# Designing a minibinder against the ribonuclease P protein of Tunicatimonas

The chosen site on the ribonuclease P protein component from Tunicatimonas posed a problem of mixed chemistry. Nonpolar side chains lay beside charges of both signs and exposed backbone, so a helical minibinder had to cover greasy surface without stranding polar groups. All structures and binding outcomes described here were computed, and none was measured.

Target sequence: MRKTFPKREKLTHKKQIDTLFREGKSRVLYPIRFIYLPVTGQVCHQALFTVPKRNYKKAVDRNRIKRQMREAYRLHKHLIPYNPSNNVHFLLGYIYIGKQKAAYQQIETKIKESLVRLIEV

Starting binder, 84 residues: QMSAKEAEKMMKYFEEMVKKAGDASSEELFQEFYEKFREFMKSAKNEEMKKRAIDYYIEMNEIFIRNEEEAAKRRKEGEEEEEQ

Here is the predicted structure of the unmutated complex.
């Protein structure tokens, strides 16, 4: 079965993004820092992916890394633990903090771990 | 709170559950595994053991997904045979 990342799962609303960065908790799984915030009243999890300009001046590099993170999320988001008790979903933010461009497998491994660790929330 | 002995016992349990799922998975087996995994991740302190448990959880999910895809294929094949 093909795994998708539809528009409704993309975190794009400014107020929600501001809330995520203000109130979310963060964890470093180098080369990724992820920020997470449990929310109610949503129909799905929502994620955003960023690569800071200060670390990568070329847009082509930032866009490649961003695509790699999105691809890993798309393939592995099924690992997000199911919470049957309360209809809770997550706002998720993934920030690439690596000093060098990591291999896809390194990014993939850390995104998988980040998703499973949501069980601790 | 969880002692080192209890954590290692849980690692053996997760390993056994993954082996059982490889032979014959079911929703009941996955739910039992998931509840124990959830309890472990919320109570354990040792990060290395948590990483081991995460690997077992990932493996369990892959087994369960594979078995669901095989079951769906068999249902689709059965429906096509009936229509002929």
């Amino acid at each position: 079965m093909r795994k998708t990342f539809p528009k409704r799962e993309k975190l794009t609303h400014k107020k929600q993004i501001d809330t995520l960065f203000r109130e979310g908790k963060s964890r470093v799984l180098y080369p990724i820092r992820f920020i997470y915030l449990p929310v109610t009243g949503q129909v799905c999890h929502q994620a955003l992916f960023t690569v800071p300009k200060r670390n990568y001046k070329k847009a082509v590099d930032r866009n490649r890394i961003k695509r790699q993170m999105r691809e890993a999320y798309r393939l592995h988001k099924h690992l997000i633990p199911y919470n049957p008790s309360n209809n809770v979903h997550f706002l998720l933010g993934y920030i690439y903090i690596g000093k060098q461009k990591a291999a896809y497998q390194q990014i993939e491994t850390k995104i998988k771990e980040s998703l499973v660790r949501l069980i601790e929330v | 709170q969880m002692s080192a002995k209890e954590a290692e016992k849980m690692m053996k349990y997760f390993e056994e559950m993954v082996k059982k799922a490889g032979d014959a998975s079911s929703e009941e087996l996955f739910q039992e595994f998931y509840e124990k995994f959830r309890e472990f991740m919320k109570s354990a302190k040792n990060e290395e053991m948590k990483k081991r448990a995460i690997d077992y959880y990932i493996e369990m999910n892959e087994i369960f997904i594979r078995n669901e895809e095989e079951a769906a294929k068999r249902r689709k094949e059965g429906e096509e045979e009936e229509e002929q």

In the starting model, helices 2 and 3 of the binder lay across target Leu79, Val116 and Ile119. Target His78, Lys112, Arg117 and Glu120 bordered this nonpolar patch.

## The nonpolar patch

Design 1 combined Tyr57Trp and Glu69Asp, and predicted binding was much weaker than for the starting binder. Tyr57, on helix 3, had rested against target Leu79 and Val116 and hydrogen-bonded to the Leu79 backbone, whereas Glu69 had no lasting contact. The variant could not be placed reliably. Tryptophan is bulkier and lacks the hydroxyl, making it the likelier cause.

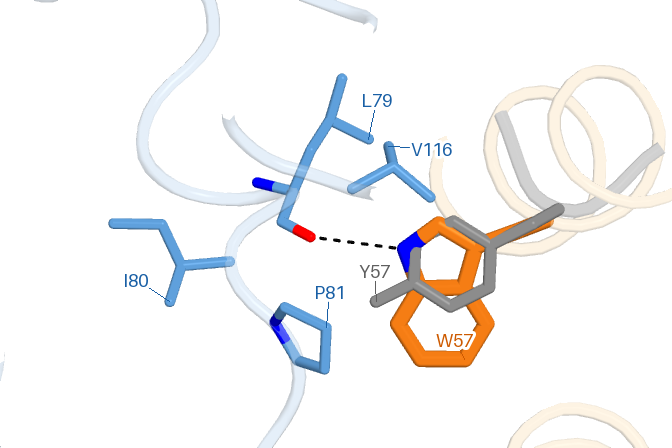
Tyr57Trp near target Leu79, Pro81 and Val116, with the old side chain gray, the new one orange and target residues blue. Dashes in these pictures mark polar contacts in a single prediction; some don't hold up in repeat predictions, and the text doesn't count them.

Phe37Leu and Lys50Arg, in design 2, brought a large predicted loss. Phe37, on helix 2, had covered target Val116 and Ile119, while Lys50, on helix 3, paired with target Glu120 close to the like charge of Arg117. No dependable binding mode emerged. Leucine may have covered too little surface, or arginine may have crowded its positive neighbor.

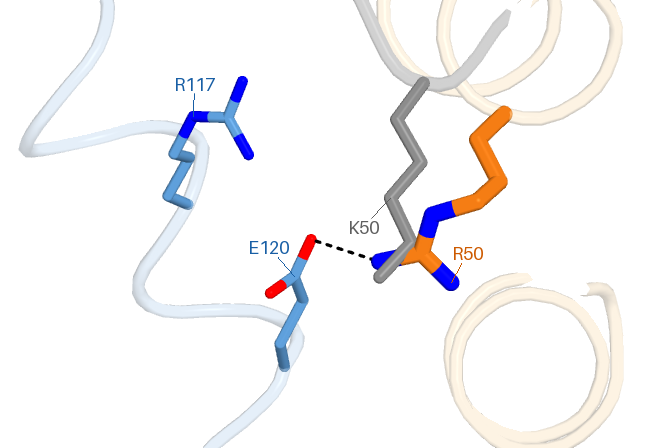
Lys50Arg beside target Arg117 and Glu120.

With Tyr57Ile and Ile58Asp in design 3, computed binding fell sharply. Ile58 had nestled among target Leu79, Val116 and Lys112. The new arrangement was uncertain, but isoleucine could not supply the tyrosine's hydrogen bond, and an aspartate would be costly to bury against nonpolar side chains.

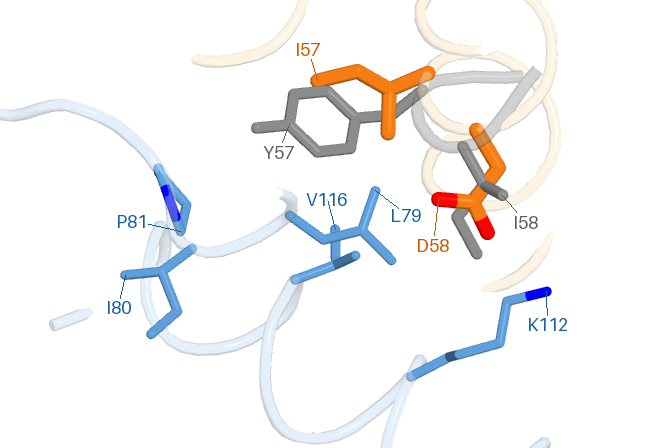
Tyr57Ile and Ile58Asp laid onto the earlier design's pose, with target Leu79, Lys112 and Val116.

## Helix 3 along the target surface

Design 4 introduced Ile65Arg and Glu82Asp and gave a predicted gain. Like the isoleucine before it, Arg65 lay against target His78, although it brought a positive charge near target Lys3. Position 82, in the binder's tail, made no stable contact either way. A long side chain with a water-friendly tip may have suited this edge, but the contacts did not clearly explain the gain. Both substitutions were carried forward.

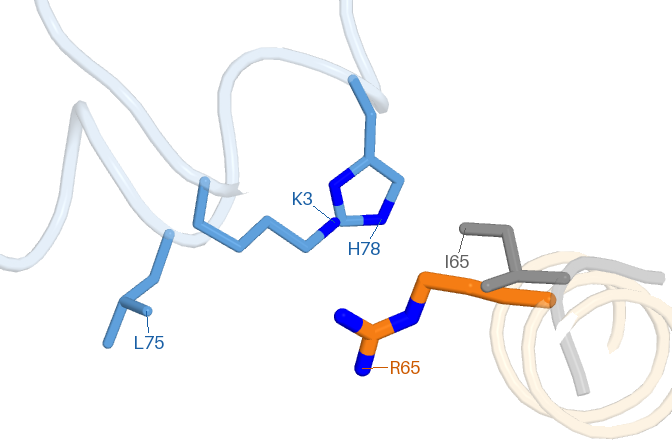
Ile65Arg with target Lys3, Leu75 and His78.

Predicted binding was far weaker than in the best design so far when design 5 added Ile54Phe and Asn61Asp. Ile54 had fitted against target Val116 and Arg117, and Asn61 against Leu79. The model no longer settled on a position for the binder. The ring may have been too large for its space, or the new charge unwelcome beside leucine.

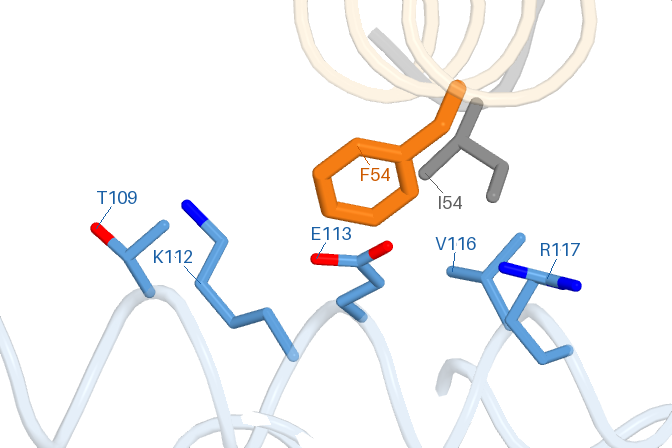
Ile54Phe near target Glu113, Val116 and Arg117.

Design 6, with Lys50Asn and Asn61Arg, left computed binding essentially unchanged. Asn50 gave up the salt bridge to target Glu120 and only grazed Arg117, while removing a like-charge pairing. Arg61 kept the contact with target Leu79 and added hydrogen bonds to the backbone of His78 and Leu79. These effects may have offset one another, and neither substitution was kept.

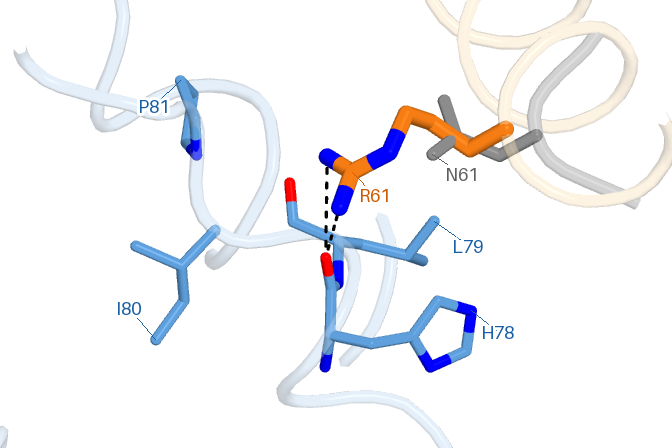
Asn61Arg alongside target His78, Leu79 and Pro81.

## Around target Val116 to Glu120

A large predicted loss followed Met41His and Lys42Asp in design 7. On helix 2, Met41 had lain across target Ile119 and Glu120, while Lys42 only brushed residues 119 to 121. The variant's placement was unreliable. Histidine plausibly fitted worse than flexible, nonpolar methionine, and aspartate may have been repelled by Glu120.

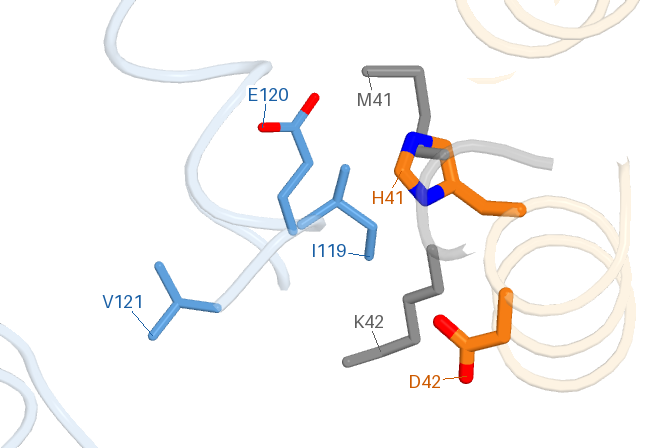
Met41His and Lys42Asp facing target Ile119, Glu120 and Val121.

Design 8 carried Glu47Asp and Glu62Asp, with no appreciable change in predicted binding. On helix 3, the shorter Asp47 preserved the salt bridge to target Arg117, but Asp62 lost the one Glu62 had made to target Lys112. That second bridge appeared dispensable, perhaps because water competes well for exposed charges. Design 4 remained the best design so far.

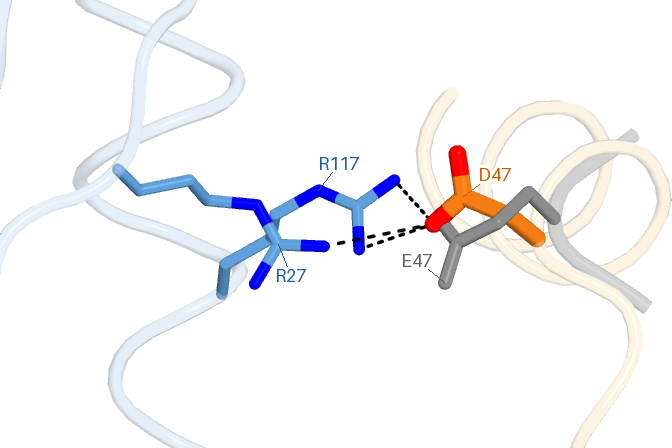
Glu47Asp with target Arg27 and Arg117.

Computed binding dropped steeply in design 9, which paired Arg38Asn with Ile54Asp. Arg38, on helix 2, had leaned on target Ile119, and Ile54 on Val116 and Arg117. No credible complex resulted. Both replacements offered less hydrocarbon for packing, and any attraction between aspartate and Arg117 apparently failed to compensate.

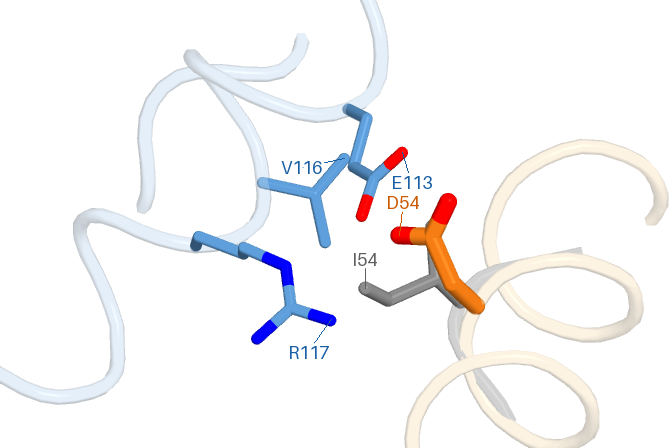
Ile54Asp laid onto the earlier design's pose, near target Glu113, Val116 and Arg117.

Design 10 joined Ile54Asp to Tyr57His and was predicted to bind much more weakly. Both original residues had touched target Val116, and the variant had no well-defined binding mode. Polar replacements probably left that valine poorly covered, and histidine may have been too short to reach the target Leu79 backbone.

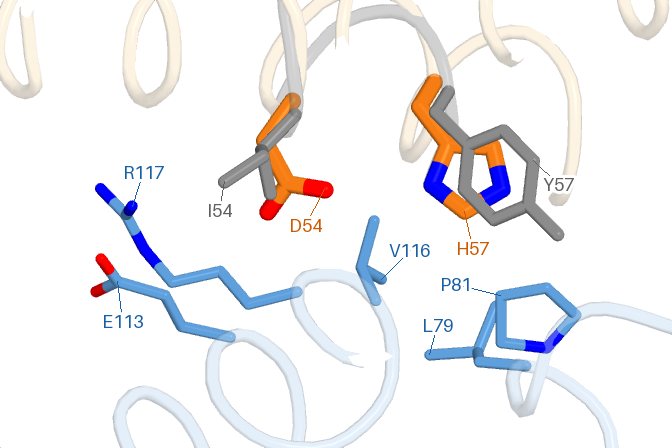
Tyr57His and Ile54Asp laid onto the earlier design's pose, with target Leu79, Val116 and Arg117.

## Helix 2 and the target's Pro81 loop

For Tyr34Val and Arg38Lys in design 11, predicted binding was stronger. Tyr34 had touched target Pro81 and Ile119 and hydrogen-bonded to the backbone of target Tyr82, but Val34 made no persistent contact. Lys38 stayed against Ile119, and Lys42 now rested on target Glu120. Helix 2 may have settled more comfortably without the ring, although neither substitution was tested alone. This became the best design so far.

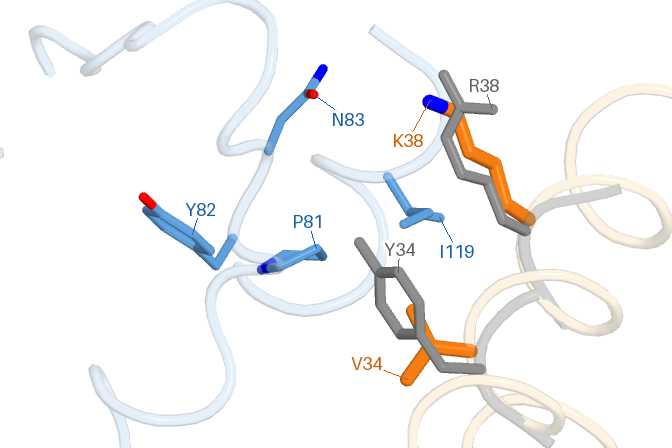
Tyr34Val and Arg38Lys near target Pro81, Tyr82 and Ile119.

Val34His and Glu83Asp made up design 12, and computed binding went down. His34 regained contact with target Pro81, while the binder's tail position 83 stayed unengaged. Elsewhere, Tyr57 lost both its packing and its hydrogen bond with target Leu79. A ring at position 34 may therefore have gained a peripheral contact at the expense of more valuable ones.

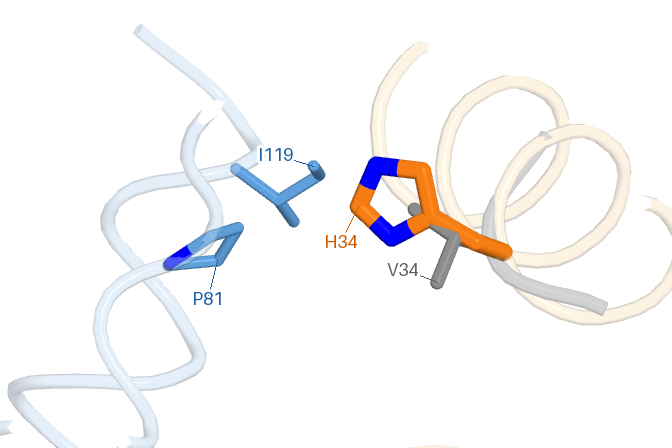
Val34His beside target Pro81 and Ile119.

## The central contacts and their flanks

Design 13, carrying Met41Tyr and Ile54Val, showed a large predicted loss. Met41 and Ile54 had together covered target Val116, Arg117, Ile119 and Glu120, and the variant could not be positioned with confidence. Both replacements could still offer nonpolar surface, so shape may have mattered: tyrosine is broader and stiffer than methionine, and valine is a carbon short of isoleucine.

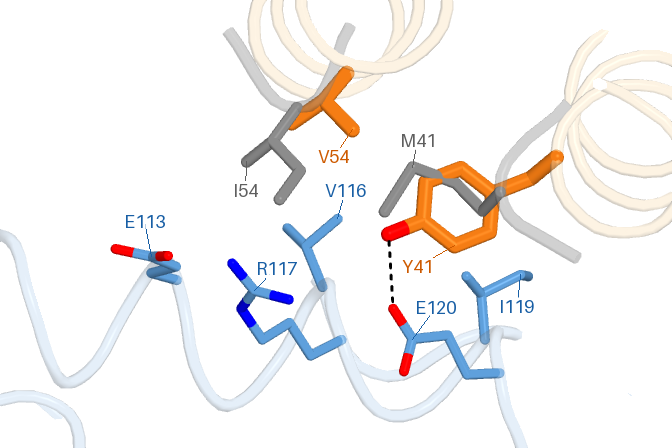
Met41Tyr and Ile54Val with target Val116, Arg117, Ile119 and Glu120.

Ile54Tyr and Arg65Asp made predicted binding far weaker in design 14. Arg65 had been lying against target Met1 and His78, which a short aspartate might not reach. No trustworthy structure showed the new contacts. Still, Ile54 had now given way to larger, smaller and charged residues, always with a large predicted loss. That suggested a closely fitted space beside target Val116, though each design included another substitution.

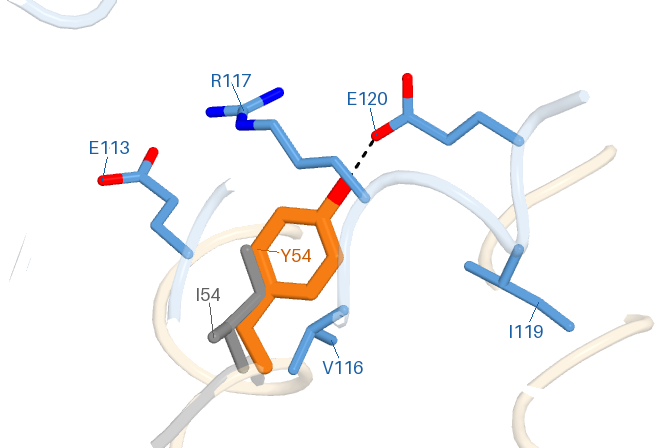
Ile54Tyr near target Val116, Arg117 and Glu120.

In design 15, Ile58Gln and Asn61Trp sent computed binding far down. Both original residues had touched target Leu79, with Ile58 also reaching Lys112 and Val116. The binding mode became uncertain. Glutamine may have brought an unsatisfied amide into the nonpolar patch, and rigid tryptophan may not have fitted where flexible arginine had been tolerated.

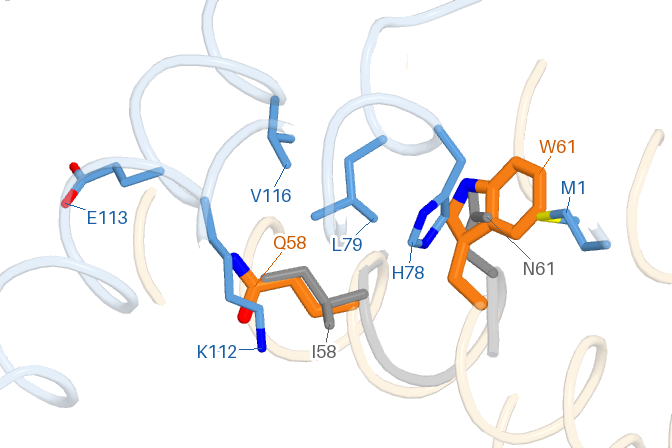
Ile58Gln and Asn61Trp with target His78, Leu79, Lys112 and Val116.

## The charged rim and the binder's outer positions

Design 16 combined Lys42Glu with Glu47Asp, and the predicted loss was large. Asp47 still formed the salt bridge to target Arg117, but Glu42 lost the contact that lysine had made with target Glu120. Because Glu47Asp had been tolerated in design 8, position 42 was the likelier source. Repulsion from Glu120 would also fit the result with aspartate in design 7.

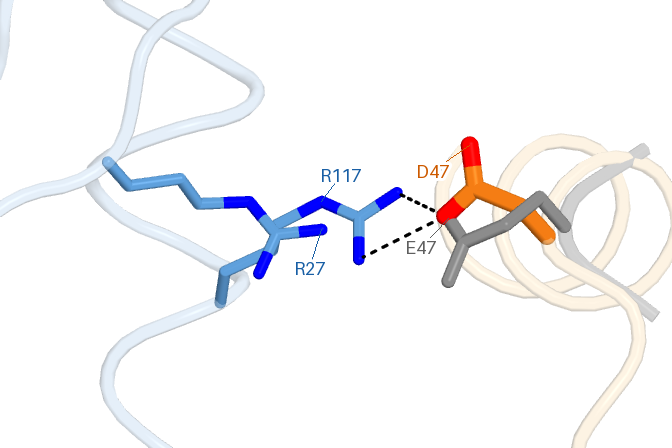
Glu47Asp near target Arg27 and Arg117.

With Ile63Thr and Glu81Pro in design 17, computed binding went up. Neither binder position, one on helix 3 and one in the tail, held a contact with the target before or after. Nearby, Glu62 gained a hydrogen bond to target His78. An indirect adjustment of helix 3 was possible, but the contacts did not establish a cause. Both substitutions were kept.

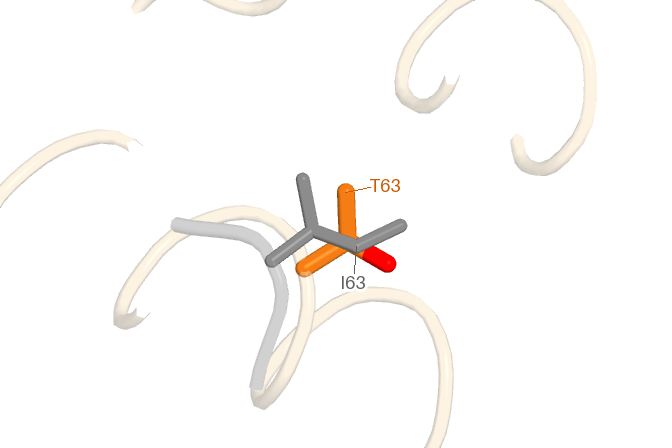
Ile63Thr, with no target residue close enough to be drawn.

## The resulting binder

Design 17 was the best overall, with a confidently modelled interface and much stronger predicted binding than the starting binder. It carried Tyr34Val, Arg38Lys, Ile63Thr, Ile65Arg, Glu81Pro and Glu82Asp.

Its sequence: QMSAKEAEKMMKYFEEMVKKAGDASSEELFQEFVEKFKEFMKSAKNEEMKKRAIDYYIEMNETFRRNEEEAAKRRKEGEEPDEQ

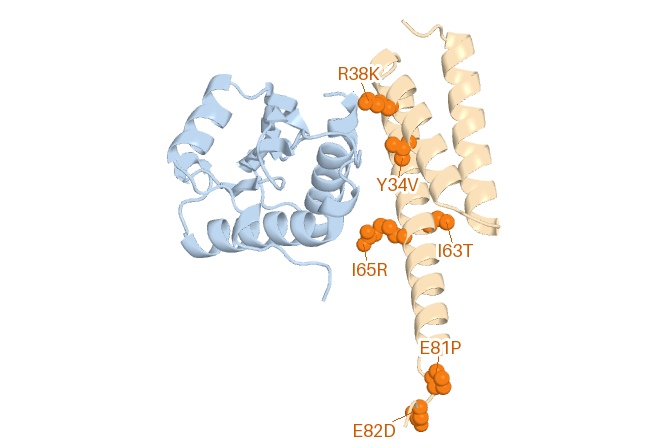
The whole final complex, with the target pale blue, the binder pale orange and side chains that differ from the start as orange spheres.

## What this target wants from a binder

Substitutions always came in pairs, so preferences at single positions remained inferences. The predictions favored a closely fitted nonpolar core over target Leu79, Val116 and Ile119. It consisted of an aromatic Phe37, a flexible Met41, branched isoleucines at 54 and 58, and Tyr57, which both packed and hydrogen-bonded to the target backbone. Every design that altered this core showed a large predicted loss, whether it changed size, shape or polarity.

Around the core, the predictions favored lysine at binder positions 38 and 42, against target Ile119 and Glu120, and an acid at 47 facing Arg117. At the other end, they favored Arg65 against target His78, with Glu62 hydrogen-bonding to the same histidine. Position 34 did best with a small valine, while positions 50 and 61 tolerated asparagine and arginine, respectively, when changed together. The changes to avoid, by these predictions, were an acid at 42, polar or bulkier replacements in the core, and added edge contacts that came at the cost of Tyr57's hold on target Leu79.